# Designing a nanobody against a cysteine-rich VLP domain-containing protein

The target is a cysteine-rich VLP domain-containing protein from Clostridium.

Target sequence: MRKVDNCKACSASVNVPQKDIDKALEDLKRIKKIKLADDETYIDRLKICSSCQCLEYNTTCNQCGCIVQIKAKVKDSRCPYPKNSKW

Starting nanobody, numbered sequentially along the chain: EVQLVESGGGLVQPGGSLRLSCAASGFSFNLYPMSWVRQAPGKGLEWVATIGALGGVTDYVDSVKGRFTISRDNAKKSLYLQMNSLRAEDTAVYYCAANTLGGGPRDLDFLYRGQGTLVTVSS

Predicted complex (target, then binder):
Amino acid sequence: MRKVDNCKACSASVNVPQKDIDKALEDLKRIKKIKLADDETYIDRLKICSSCQCLEYNTTCNQCGCIVQIKAKVKDSRCPYPKNSKW
Amino acid sequence: EVQLVESGGGLVQPGGSLRLSCAASGFSFNLYPMSWVRQAPGKGLEWVATIGALGGVTDYVDSVKGRFTISRDNAKKSLYLQMNSLRAEDTAVYYCAANTLGGGPRDLDFLYRGQGTLVTVSS
Repeated sequence: MRKVDNCKACSASVNVPQKDIDKALEDLKRIKKIKLADDETYIDRLKICSSCQCLEYNTTCNQCGCIVQIKAKVKDSRCPYPKNSKW
Repeated sequence: EVQLVESGGGLVQPGGSLRLSCAASGFSFNLYPMSWVRQAPGKGLEWVATIGALGGVTDYVDSVKGRFTISRDNAKKSLYLQMNSLRAEDTAVYYCAANTLGGGPRDLDFLYRGQGTLVTVSS
């Protein structure tokens, strides 16, 4: 399915405010089945994503549709890049 | 309290169509990829489709490609599955699920999963 732009007014949602990300990260801490990455791992993952051609809108990986600032915080997650995970 | 409530299931003849809906509450729905998964009678859980947090990335199991369309409305905190050209093998309980983010989009390990809605495709 191609990326649909049938609602450009709705595309305000492509900008994900840091406030919303911070709230989701706090909520993640409360989920018992989720182990969080330590700060060094998190920062390293985000640095890799920040230079990746798959990153859109500074937040969204086009391989999984994840918000990388949230995905990278999950300890056991892996980059979805085809063939060779970048982290 | 997190809730995922599926609706739209029912009995339909082969070749027919159904539209499933899932109403989400209690978490930051718009920041998570969402999936439909299904469980046929006597079988294990099967991944069906995943849609990215912003709606632009979709993926489908091969057996439903071209027949099923996953979509979401983040303002309404709702997930949808349009199912066309239904077949008997599509008979299953369909679940709305929020991905754990640990694996890929086809992962069967979820943060949250609803109670399901039954789809029966029978002549």

All structures and effects described here are computed predictions of the binding interface, not measurements.

## Contacts across the three loops

What do S28P and P33L do in the nanobody's CDR1? The predicted effect is negative, so the starting design remains the current lead. P28 only grazes target A24, and L33 rests against target C66 as proline did. However, the pose shifts and binder F110 loses its backbone hydrogen bond to target K33, suggesting a cost beyond the mutated loop.

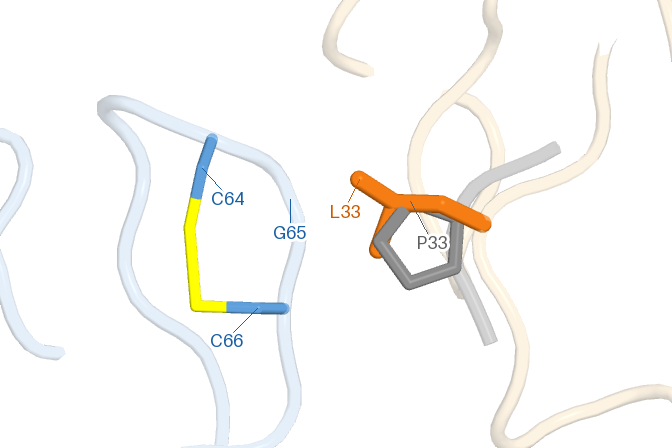
P33L beside target C66, with the old side chain gray, the new one orange and target residues blue. Dashes in these pictures mark polar contacts in a single prediction; the text goes by what most predictions agree on, which may be fewer bonds.

How about L101Q and G103D in CDR3? Predicted binding is about the same, and neither is kept. In a shifted pose, Q101 gives up leucine's packing against target I70 but adds a hydrogen bond to target K71, with which D103 forms a salt bridge. Polar gains may simply offset a nonpolar loss.

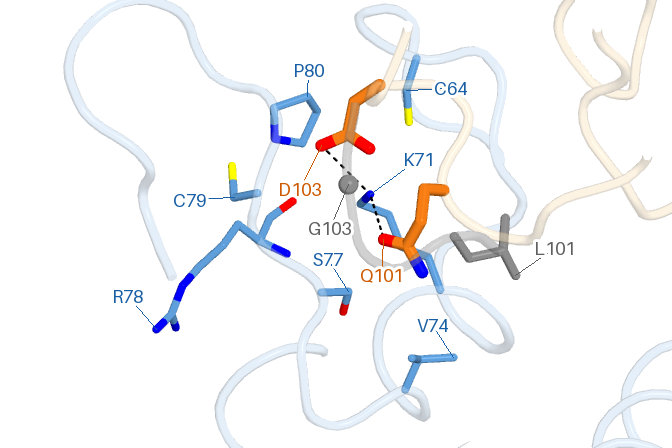
L101Q and G103D near target K71 and S77.

Further along CDR3, what comes of D109F and F110M? The predicted effect is neutral, and the current lead stands. F109 trades a salt bridge with target K33 for packing against K33 and I34. M110 still bonds to that lysine through its backbone, which needs no particular side chain.

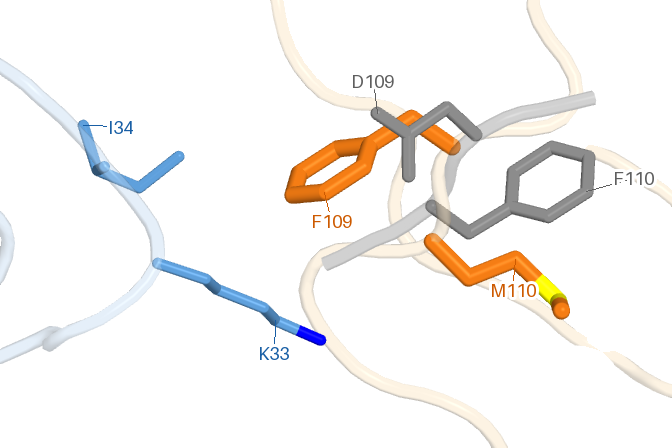
D109F and F110M beside target K33 and I34.

What if Y32F in CDR1 accompanies L54K in CDR2? Predicted stability hardly moves, so both are dropped. F32 settles against target I70, which tyrosine only brushed. K54 loses leucine's contacts with target Y57 and T60, but retains V14 and bonds to the backbone of S13.

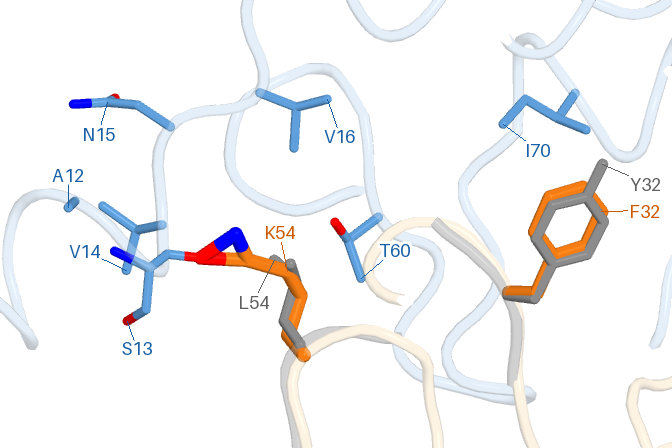
L54K and Y32F with target S13, V14 and I70.

Do S28V in CDR1 and G102S in CDR3 matter? They leave predicted binding much as it was and are not retained. Both positions had only glancing contacts; now V28 meets target D20, K23 and A24, and S102 meets target D76 and S77. Extra contact does not guarantee a gain.

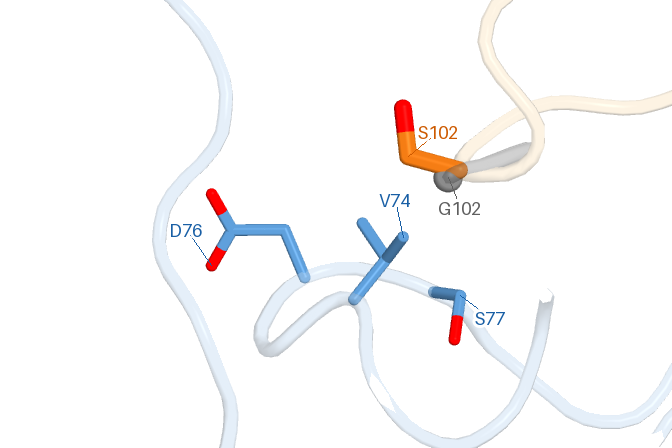
G102S near target D76 and S77.

How does CDR2 take L54R and V57T? The round is neutral in prediction, leaving the current lead in place. R54 preserves leucine's packing and bonds to the target backbone at S13 and V14, its long stem perhaps standing in for leucine. T57 exchanges packing against target N62 and G65 for a hydrogen bond to the N62 backbone.

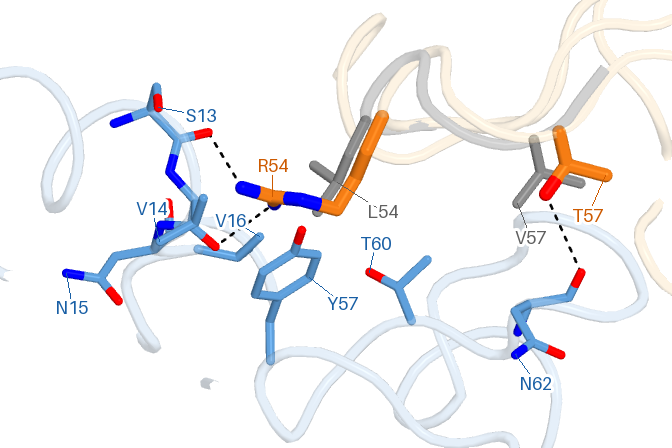
L54R and V57T with target S13, V14 and N62.

What follows from L31N in CDR1 and T100I in CDR3? They are predicted to impair binding and are discarded. L31 lay against target D20, I67 and I70, whereas N31 bonds to the D20 backbone and loses I67. Binder position 100 remains peripheral, so lost hydrophobic packing at 31 is the likelier cause.

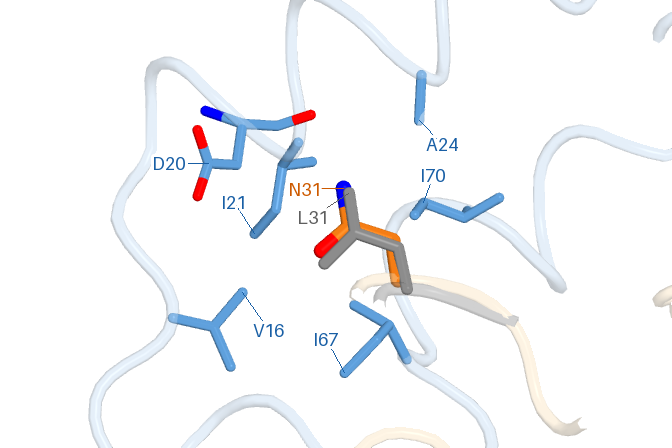
L31N among target D20, A24, I67 and I70.

And G52T with L54T in CDR2? This pair is predicted to destabilize the complex severely and is rejected. G52 sat just within reach of target C64 and G65, while L54 covered target V14, Y57 and T60. The mutant cannot be placed reliably, so crowding where the glycine was is only a guess.

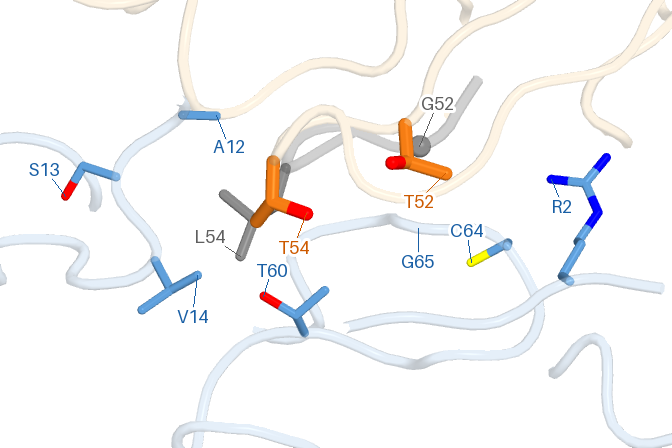
L54T and G52T with target V14, T60, C64 and G65.

## CDR3 and its neighbors

What happens with D109P and F110R in CDR3? Little changes in predicted binding, and the current lead stays. P109 forfeits the salt bridge to target K33, while R110 maintains the backbone bond. Again the salt bridge looks dispensable, although binder P105 may compensate by reaching target C64.

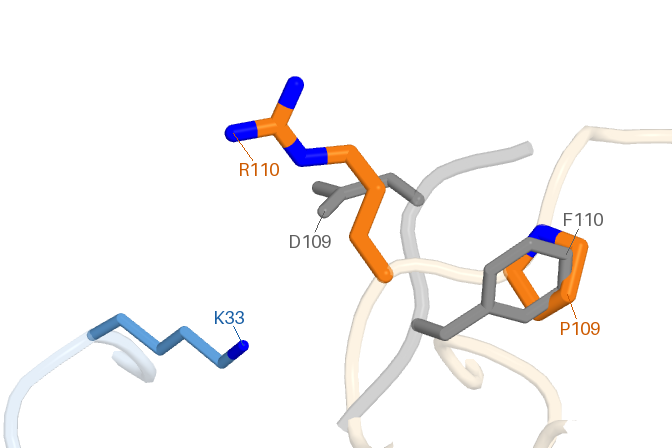
F110R and D109P beside target K33.

Where do L54M in CDR2 and G102N in CDR3 take the design? Predicted stability stays level, and neither carries forward. M54 holds on to target V14 and T60 and swaps Y57 for I67, a similar hydrophobic fit. N102 adds a backbone-to-backbone hydrogen bond with target R78, which glycine merely skimmed.

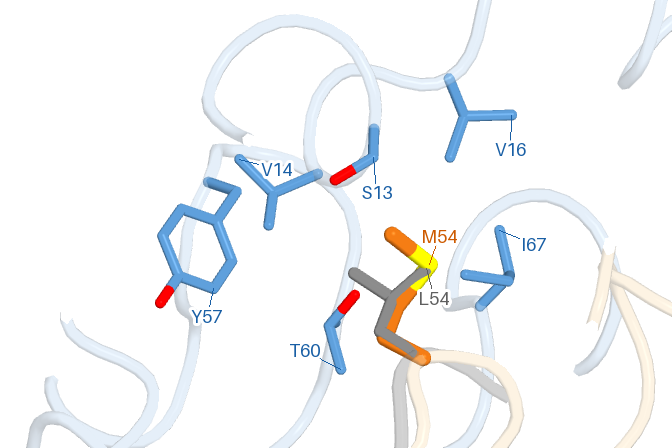
L54M among target V14, Y57, T60 and I67.

What about T100S and G103R in CDR3? Together they are predicted to improve binding, and this becomes the current lead. S100 stays marginal, as threonine was. R103 loses glycine's backbone bond to target K71 and sits near the like charge of target R78. Binder L101 gains a backbone bond to target S77, but the contacts explain this result poorly.

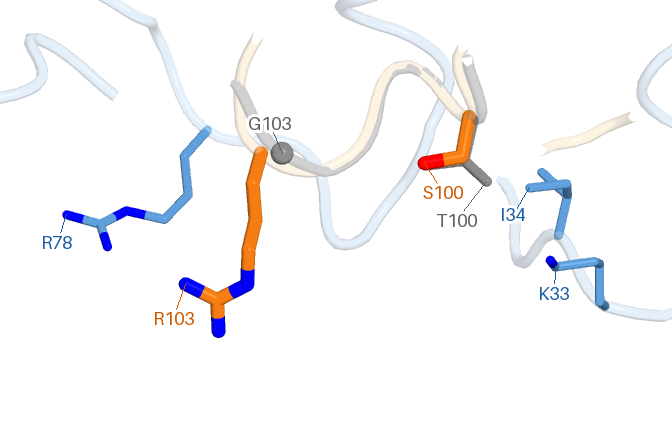
T100S and G103R with target K33, I34 and R78.

How does Y32F in CDR1 fare alongside G102K in CDR3? The predicted effect is positive, and both join the current lead. Where tyrosine leaned on target I70, F32 also engages A24 and L28, and binder S28 now hydrogen-bonds to target D27. K102 keeps the backbone bond to target R78 that glycine had by this stage, but loses the one to S77. Better helix packing may contribute, though Y32F with L54K was neutral, so neither mutation earns sole credit.

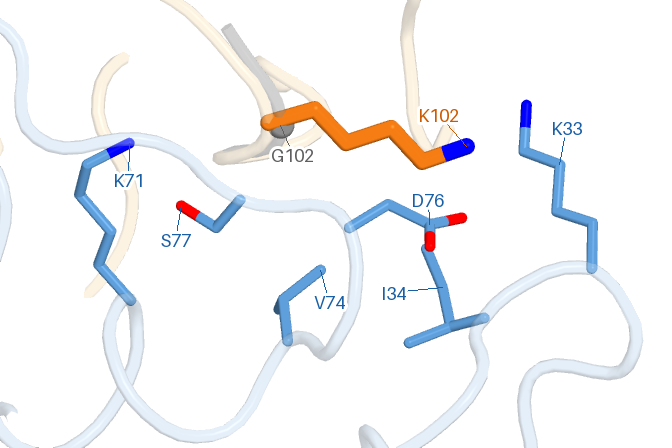
G102K near target V74, D76 and S77.

## The target's helices and nearby loops

What is the effect of F27R in CDR1 with R103Q in CDR3? They are predicted to destabilize the complex and are set aside. Unlike the loosely placed phenylalanine, R27 forms a salt bridge with target D27, but it also approaches the target's positive K23 and R30. Q103 keeps the backbone bond to target K71 that R103 makes in the current lead. Repulsion, or reduced packing by binder L31 and F32, may outweigh the bridge.

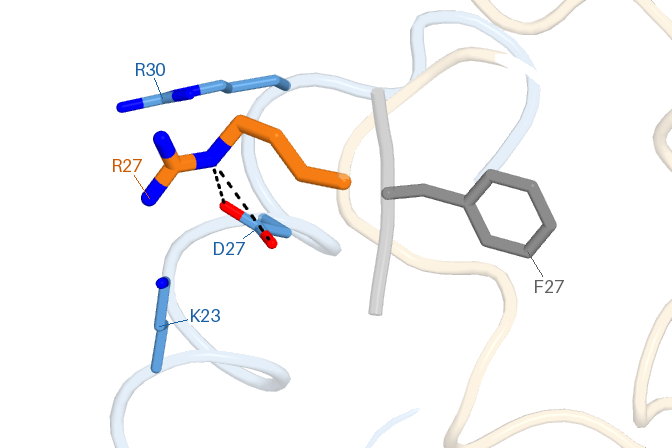
F27R near target K23, D27 and R30.

How does CDR1 respond to F32I and P33D? Binding is predicted to be impaired, so the current lead holds. I32 loses target A24 and L28 and scarcely reaches I70. D33 still touches target C66 but brings a charge where proline had none. Either change could be responsible.

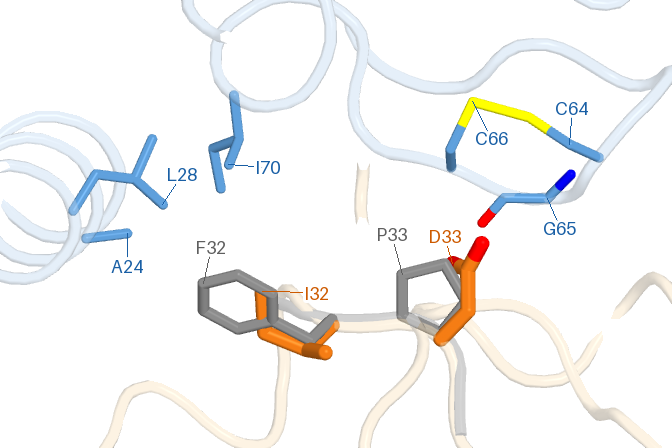
P33D and F32I with target A24, L28, C66 and I70.

In the same loop, what do S28T and L31M bring? They are predicted to stabilize the complex, and both enter the current lead. T28 retains serine's hydrogen bonding to target D27 and adds packing against D20 and K23. M31 keeps leucine's partners and extends to target V16 and I21, while binder N30 gains a bond to target D20. Threonine's extra methyl and methinine's flexible reach plausibly fill space without sacrificing existing interactions.

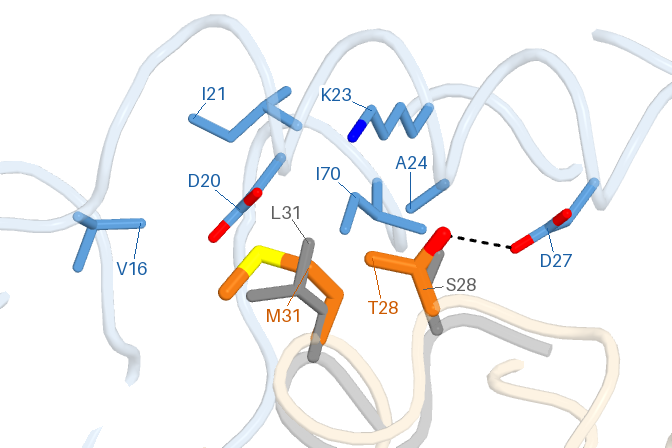
L31M and S28T against target V16, D20, I21, K23 and D27.

What of P105N and L111R in CDR3? The predicted effect is strongly negative, and neither survives. N105 lets go of target C64. R111 abandons leucine's packing against target I31 and I34 for a bond to the K33 backbone, and binder D109 loses its salt bridge. Polar groups seem poor replacements for these nonpolar contacts.

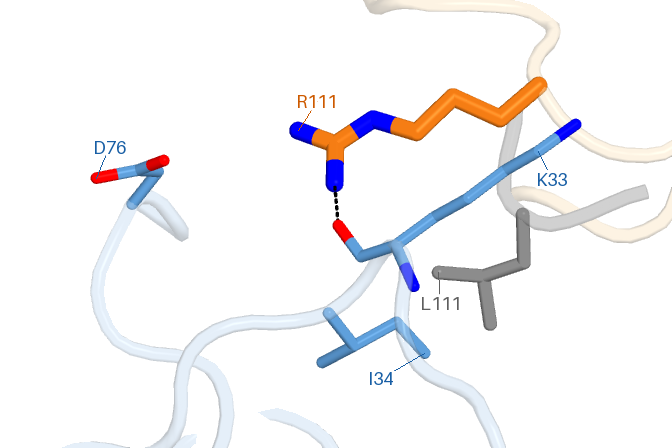
L111R near target K33 and I34, with the old binder laid onto the new pose.

How do F32S in CDR1 and L54D in CDR2 play out? They are predicted to impair binding greatly and are dropped. S32 loses the ring's contacts with target A24, L28 and I70. L54 by now rests on target V16 and I67, whereas D54 only grazes target T60. Stripping both hydrophobic patches probably explains the size of the loss.

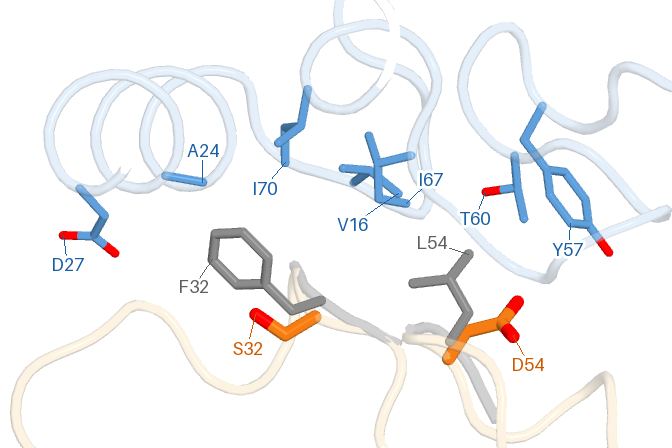
L54D and F32S with target V16, A24, T60, I67 and I70.

What results from F27L in CDR1 and L54Y in CDR2? The pair is predicted to destabilize the complex, so the current lead is unchanged. L27 brushes target D27 as phenylalanine did, and Y54 meets target V16 and I67 as leucine did. The contacts offer no clear explanation.

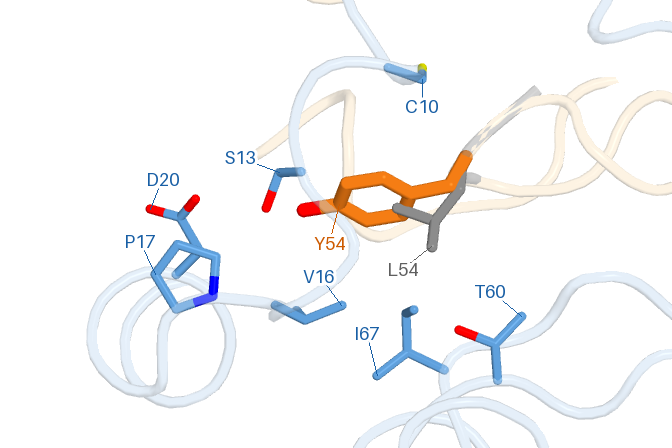
L54Y near target V16 and I67.

## The assembled interface

The best design carries S28T, L31M, Y32F, T100S, G102K and G103R. Its interface is modelled with confidence, and it is predicted to bind far better than the start.

Final sequence: EVQLVESGGGLVQPGGSLRLSCAASGFTFNMFPMSWVRQAPGKGLEWVATIGALGGVTDYVDSVKGRFTISRDNAKKSLYLQMNSLRAEDTAVYYCAANSLKRGPRDLDFLYRGQGTLVTVSS

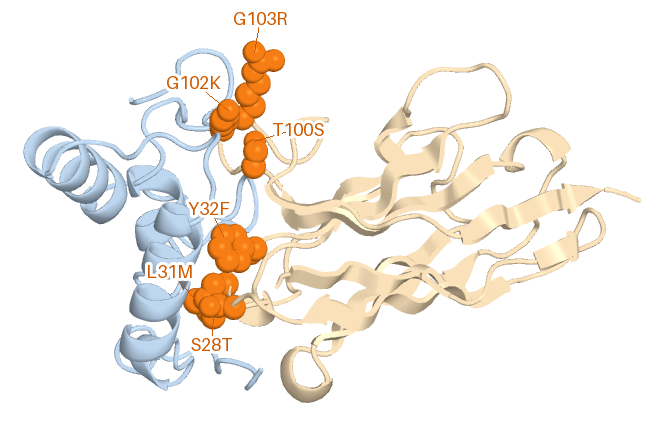
The whole final complex, with the target pale blue, the binder pale orange and mutated side chains as orange spheres.

What, then, does this target want? In the binder's CDR1, the predictions favor a small hydrogen-bonding residue at 28 facing target D27, a flexible hydrophobe at 31 reaching target V16, I21 and I67, and an aromatic ring at 32 against target A24, L28 and I70. In CDR2, they favor keeping G52 and L54, although methionine, lysine and arginine are tolerated at 54.

In CDR3, the favored design sets P105 against target C64 and L111 against target I31 and I34. Binder residues 101 to 103 hydrogen-bond through their backbones to target K71, S77 and R78, and they accept varied side chains, as do binder positions 109 and 110.

Because the mutations come in pairs, individual blame is uncertain. Still, the predictions argue against short polar residues at binder positions 31, 32 and 54, against replacing F27 or P33, and against making 105 and 111 polar together.